Student: The site's most distinctive residue is a loop phenylalanine on the target, a thioredoxin family protein from Caldilineaceae.

Target: MSHKRPVPDGQLVRALDRSTSLPQHRVAIYVSDHCTICAYAHEIADLIRERFPDVELRVIDLSDPGETVPESVFATPTYLLNGQVWSLGNPSPQQVIDTLSKLE

Starting minibinder: SKEKRKKIIEAFIEVVKELEEQGLDFEIIKAEYLPDKDMIIFHIQANNDEVKEYFLEKIKKYL

Predicted starting complex, target first:
Amino acid sequence: MSHKRPVPDGQLVRALDRSTSLPQHRVAIYVSDHCTICAYAHEIADLIRERFPDVELRVIDLSDPGETVPESVFATPTYLLNGQVWSLGNPSPQQVIDTLSKLE
Amino acid sequence: SKEKRKKIIEAFIEVVKELEEQGLDFEIIKAEYLPDKDMIIFHIQANNDEVKEYFLEKIKKYL
Repeated sequence: MSHKRPVPDGQLVRALDRSTSLPQHRVAIYVSDHCTICAYAHEIADLIRERFPDVELRVIDLSDPGETVPESVFATPTYLLNGQVWSLGNPSPQQVIDTLSKLE
Repeated sequence: SKEKRKKIIEAFIEVVKELEEQGLDFEIIKAEYLPDKDMIIFHIQANNDEVKEYFLEKIKKYL
């Protein structure tokens, strides 16, 4: 390593290795302002954050004019797991736990 | 576009008919138009794989 590569061994796997290595897992939850059932999606987001802290979680509000909509998203709430539609509508807490535990 | 929105709506109607014929459980609560994105968003509760796959198969082609 040049003296500019401050990625010492395994304890600092964040520089280029993090940007090029496989992420653990990513969850995106798409909601919108007028979606009454989306209130529960925030409870699911809290569950994921608490039980699976290594999962990258994003909650995206489609009513936000700065957000782009993935082509796979046509409904709310929509849950993507690693870019794939995981759920149309809210899953149960047990379904979330079962799914994310199996990916480990 | 207006044509894309019409195709998406037509595809949704087809999916609803097929799911109802099979007695599968789902709910579409309403449709919402997002003018800044020129798109229709449906509020759907359908957390089972069979219904999800029907929507994905029929709708994804028009997205």

How do they meet?

Tutor: Target F74 lies against the binder's second helix and tail. The binder's second strand pairs with the target backbone, while its first reaches target S32 through I37. All structures and binding outcomes here are computed, not measured.

Student: With the start as the reference, what does E32K/Q45H do, one edit in each strand?

Tutor: Predicted affinity decreases sharply, and no reliable pose emerges. E32 hydrogen-bonded to target S32, and Q45 to the backbone of target N90. Either the charge reversal or the new ring could be responsible.

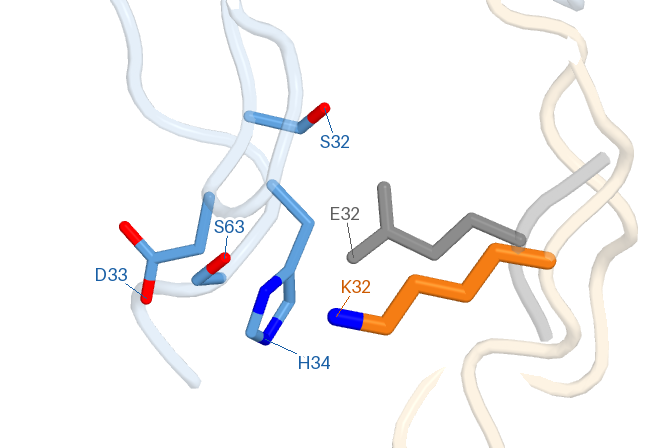
E32K near target S32, D33 and H34, with the old side chain gray, the new orange and target residues blue. In every panel, a dashed line is a polar contact in that particular model; some don't hold up in repeat predictions, and the text doesn't count them.

Student: And F42Y/H43W in the second strand, with L63H at the tail?

Tutor: The predicted effect is strongly negative, with no dependable placement. H43 rested against target H34 and C35, where tryptophan may be too bulky, though the other edits also alter interface residues.

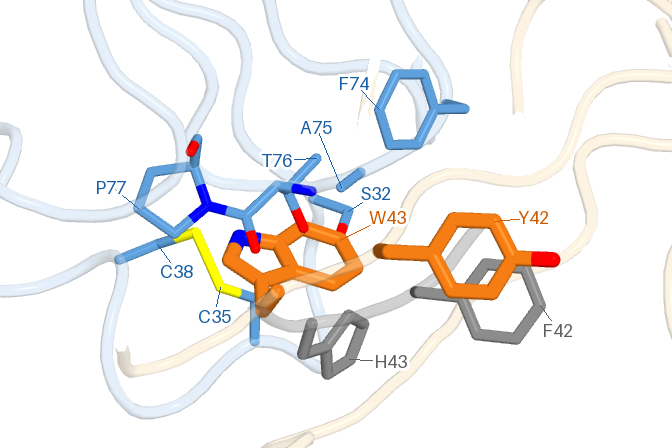
H43W and F42Y, overlaid on the earlier pose, near target C35, F74 and T76.

Student: What about I41Y/F42W/A46M, along that strand and the following loop?

Tutor: Predicted affinity is lower. W42 preserves the backbone pairing, but Y41 trades target A75 and T76 for V69 and V73. M46 touches target L88 without alanine's backbone hydrogen bond, so larger side chains may disturb the fit.

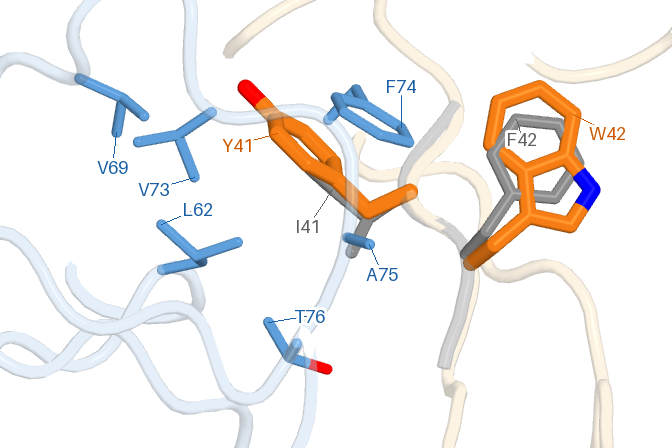
I41Y and F42W beside target L62, V69 and V73 through T76.

Student: How does F42T/Q45F/N47L fare?

Tutor: It is predicted to diminish binding greatly, leaving the pose uncertain. Q45 and loop residue N47 both hydrogen-bonded to target N90's backbone, which their nonpolar replacements' side chains cannot do. Shrinking F42 may also matter.

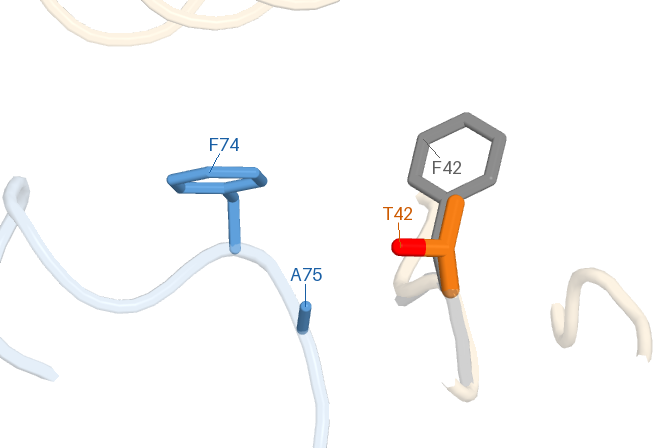
F42T beside target F74 and A75.

Student: Suppose the candidate is I29A/F42H/L56V, spanning both strands and the second helix?

Tutor: Predicted affinity decreases. A29 no longer reaches target I37, H42 loses its backbone bond to target F74, and V56 falls short of that ring. Thinner packing is a plausible cause.

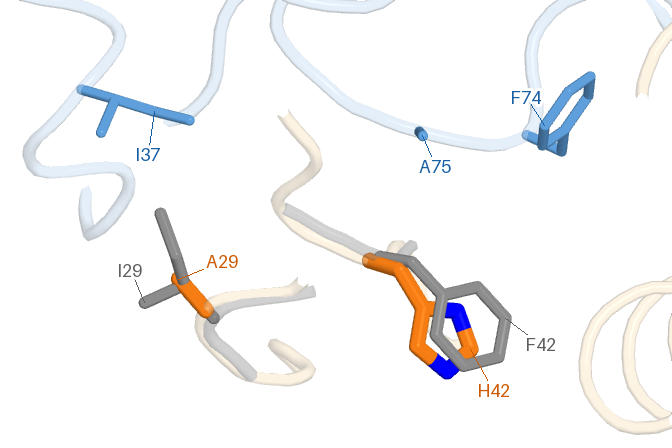
F42H and I29A with target I37, F74 and A75.

Student: And F12Y, in the first helix, with I41L?

Tutor: Predicted affinity is far lower. Y12 now rests on target F74 and L41 keeps isoleucine's partners, so the local contacts explain little. Elsewhere, binder L34 leaves target L62, and I44 and Q45 lose target G89.

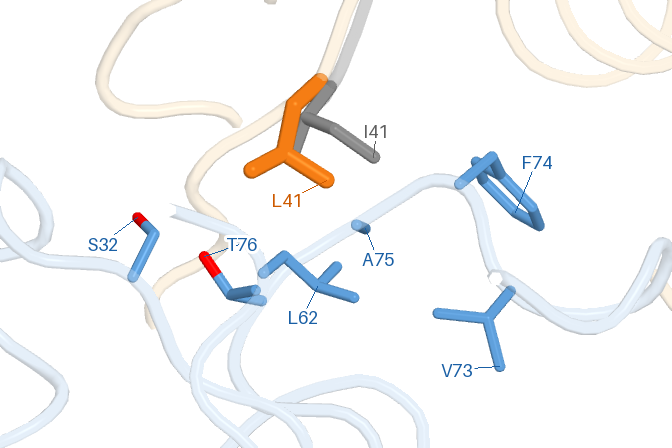
I41L among target L62 and V73 through T76.

Student: What happens with K52V, in the second helix, and L63K?

Tutor: Predicted affinity is essentially unchanged, and the reference stays. V52 keeps target L88 but loses V85. K63 leaves target F74 to touch E71 and hydrogen-bond to V73's backbone, so gains may offset losses.

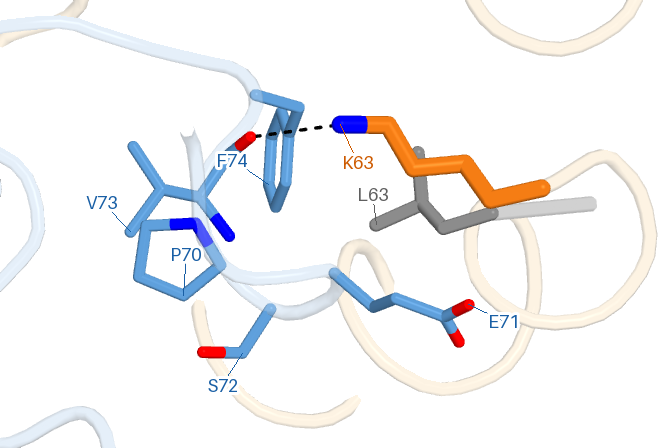
L63K beside target P70 through F74.

Student: What of I29V/E32F/L63R?

Tutor: The predicted effect is heavily negative, and the binder finds no convincing position. Phenylalanine cannot reproduce E32's hydrogen bond to target S32, but the trimmed position 29 and charged tail could contribute too.

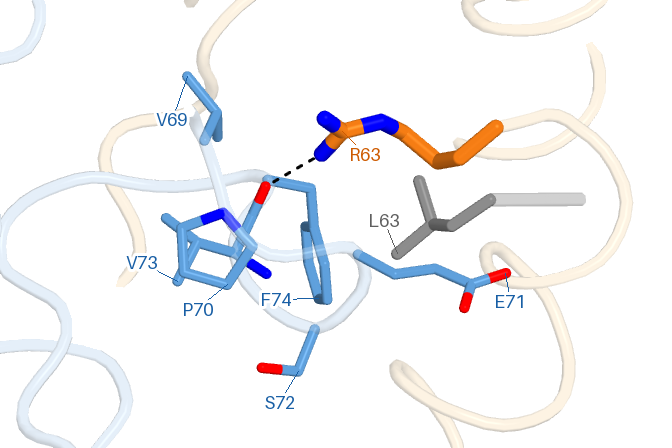
L63R beside target V69 through F74.

Student: And I29E/L63M?

Tutor: This is predicted to boost binding and becomes the reference. I29 offered nonpolar contact with target I37, whereas E29 hydrogen-bonds to target T36's side chain and backbone. A carboxylate suits the start of a helix, where backbone NH groups are exposed. M63 still touches target F74, so E29 seems the likelier cause, though it is not isolated.

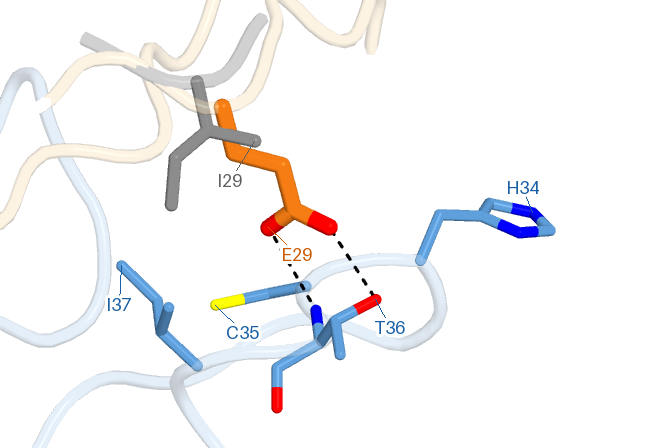
I29E beside target H34, C35, T36 and I37.

Student: From there, how does E32M/I44T/M63W do?

Tutor: Predicted affinity decreases steeply, without a trustworthy pose. Methionine gives up the polar tip that met target S32. Threonine puts a hydroxyl where I44, in the second strand, lay against target A75, which may be unfavorable.

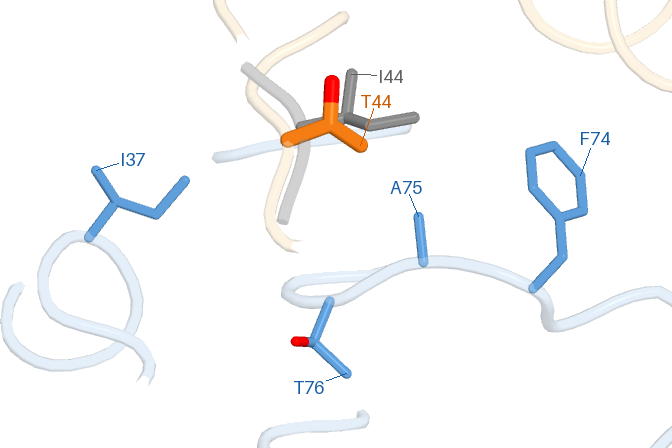
I44T near target I37, F74, A75 and T76.

Student: And E32L/Q45S/M63F?

Tutor: It is predicted to diminish binding severely, and again the placement is unresolved. Leucine cannot hydrogen-bond to target S32, and serine may be too short for target N90. Phenylalanine's role at the tail cannot be separated from theirs.

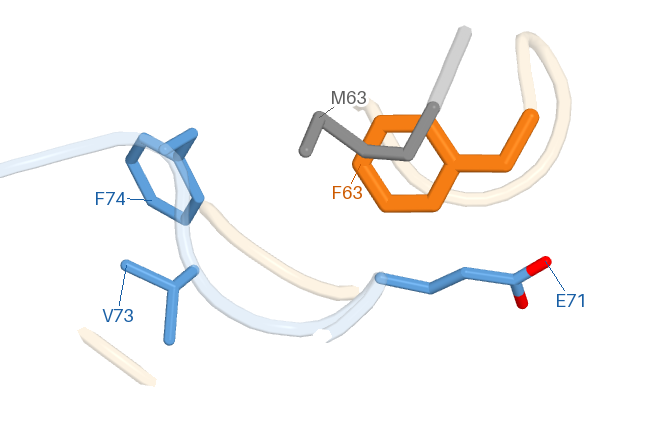
M63F, overlaid on the earlier pose, near target E71, V73 and F74.

Student: What about K6M/E32Q/E53Q, which edits both helices and the first strand?

Tutor: Predicted affinity increases, making this the reference. Q32 retains the bond to target S32 and adds bonds to target D33's side chain and backbone, while binder H43 also bonds to S32. An amide can donate hydrogen bonds to an aspartate that glutamate would repel. Positions 6 and 53 make no lasting target contact, which points toward Q32.

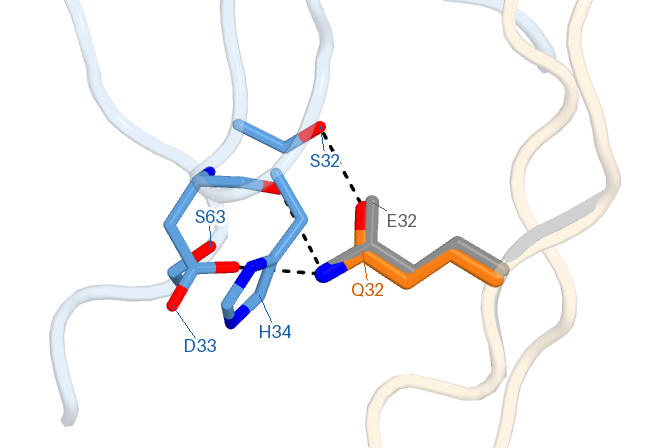
E32Q beside target S32, D33 and H34.

Student: How about K37R, in the loop between the strands, with Q45S?

Tutor: The predicted effect is negative. R37 adds a bond to target E67's backbone but loses lysine's packing against target L62 and E67. S45 loses target G89 and N90. The pose shifts, and Q32 lets go of target S32.

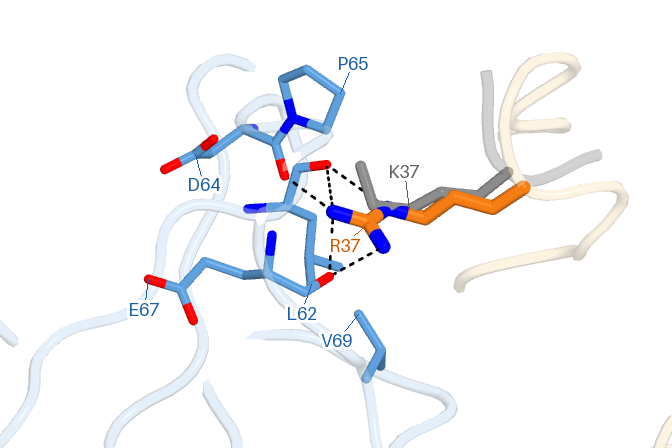
K37R among target L62, D64, E67 and V69.

Student: And L34Y, in the first strand, with K52M?

Tutor: Predicted affinity is much lower. Y34 still touches target L62, but nearby Q32 loses its bonds to target S32 and D33. M52 lies against target S87 and L88, lacking the amine with which K52 bonded to target W86's backbone in the reference.

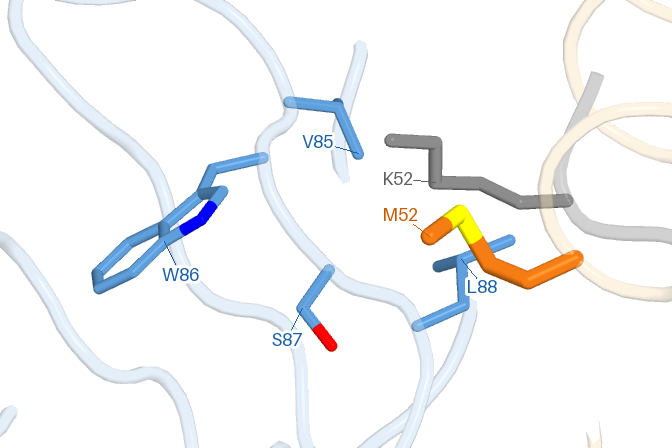
K52M beside target V85 through L88.

Student: What does Q32E/K52M/K60R give?

Tutor: A large decrease in predicted affinity. The bonds to target D33 and W86 disappear, and binder N47 loses those to target L88, N90 and Q95. R60, in the second helix, stays clear of the target.

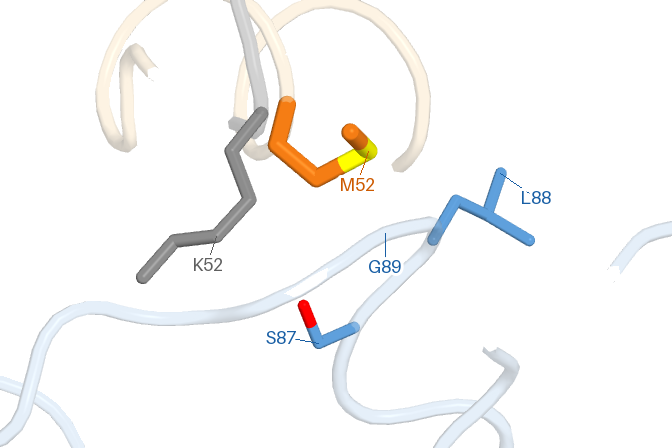
K52M near target S87, L88 and G89, with the old binder overlaid on the new pose.

Student: And Q32E with the loop edit D25F?

Tutor: Predicted affinity is lower. E32 keeps target S32 and returns to H34, but loses D33. Position 25 has no sustained target contact either way, which strengthens the inference that glutamine suits position 32 better.

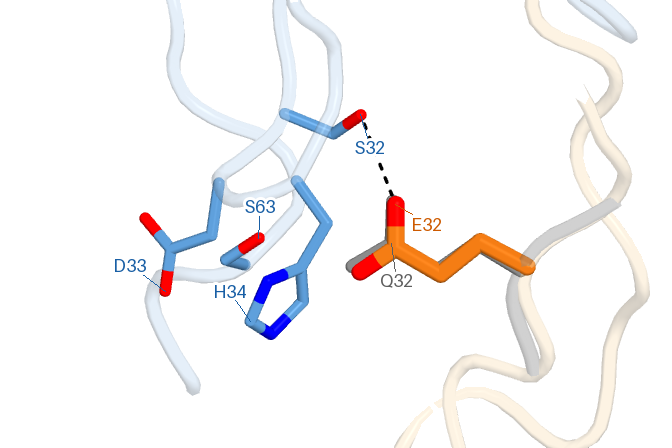
Q32E beside target S32, D33 and H34.

Student: What about E29F/A46F/N47P?

Tutor: The predicted effect is very negative. F29 abandons target T36 and I37. F46 touches target L88 but loses its backbone bond there. P47, with neither a backbone NH nor a polar side chain, gives up target L88, N90 and Q95.

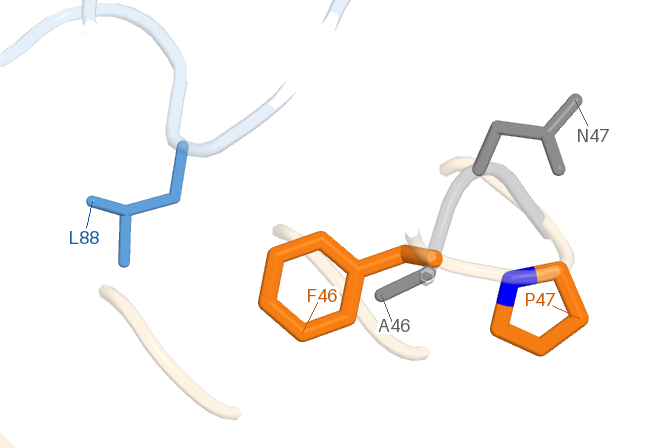
N47P and A46F near target L88, with the old binder overlaid on the new pose.

Student: Which design comes out best overall?

Tutor: The one carrying K6M/I29E/E32Q/E53Q/L63M. Its modelled interface is confident, and its predicted affinity is far higher than at the start.

Final binder: SKEKRMKIIEAFIEVVKELEEQGLDFEIEKAQYLPDKDMIIFHIQANNDEVKQYFLEKIKKYM

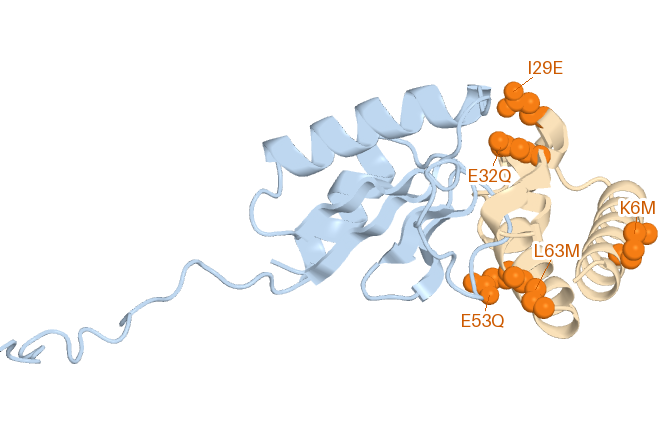
The final complex, with the target pale blue, the binder pale orange and side chains that differ from the start as orange spheres.

Student: So what does this target want from a binder?

Tutor: The predictions favor a strand that pairs F42 and I44 with the backbone around target F74 and T76. Nonpolar I41, F55, L56, I59 and M63 surround target F74, while L34 and M39 cover target L62 and V69.

At the edges, they favor polar side chains: glutamate at 29 for target T36 and I37, glutamine at 32 for target S32 and D33, and Q45 and N47 for target N90. Lysine at 37 reaches the backbone of target L62 and D64, and a small A46 bonds to that of target L88.

They argue against nonpolar or positive residues at 32, bulk at 46, replacing F42 or Q45, and methionine at 52, although valine there was tolerated. Those edits always came with others, so each warning remains an inference.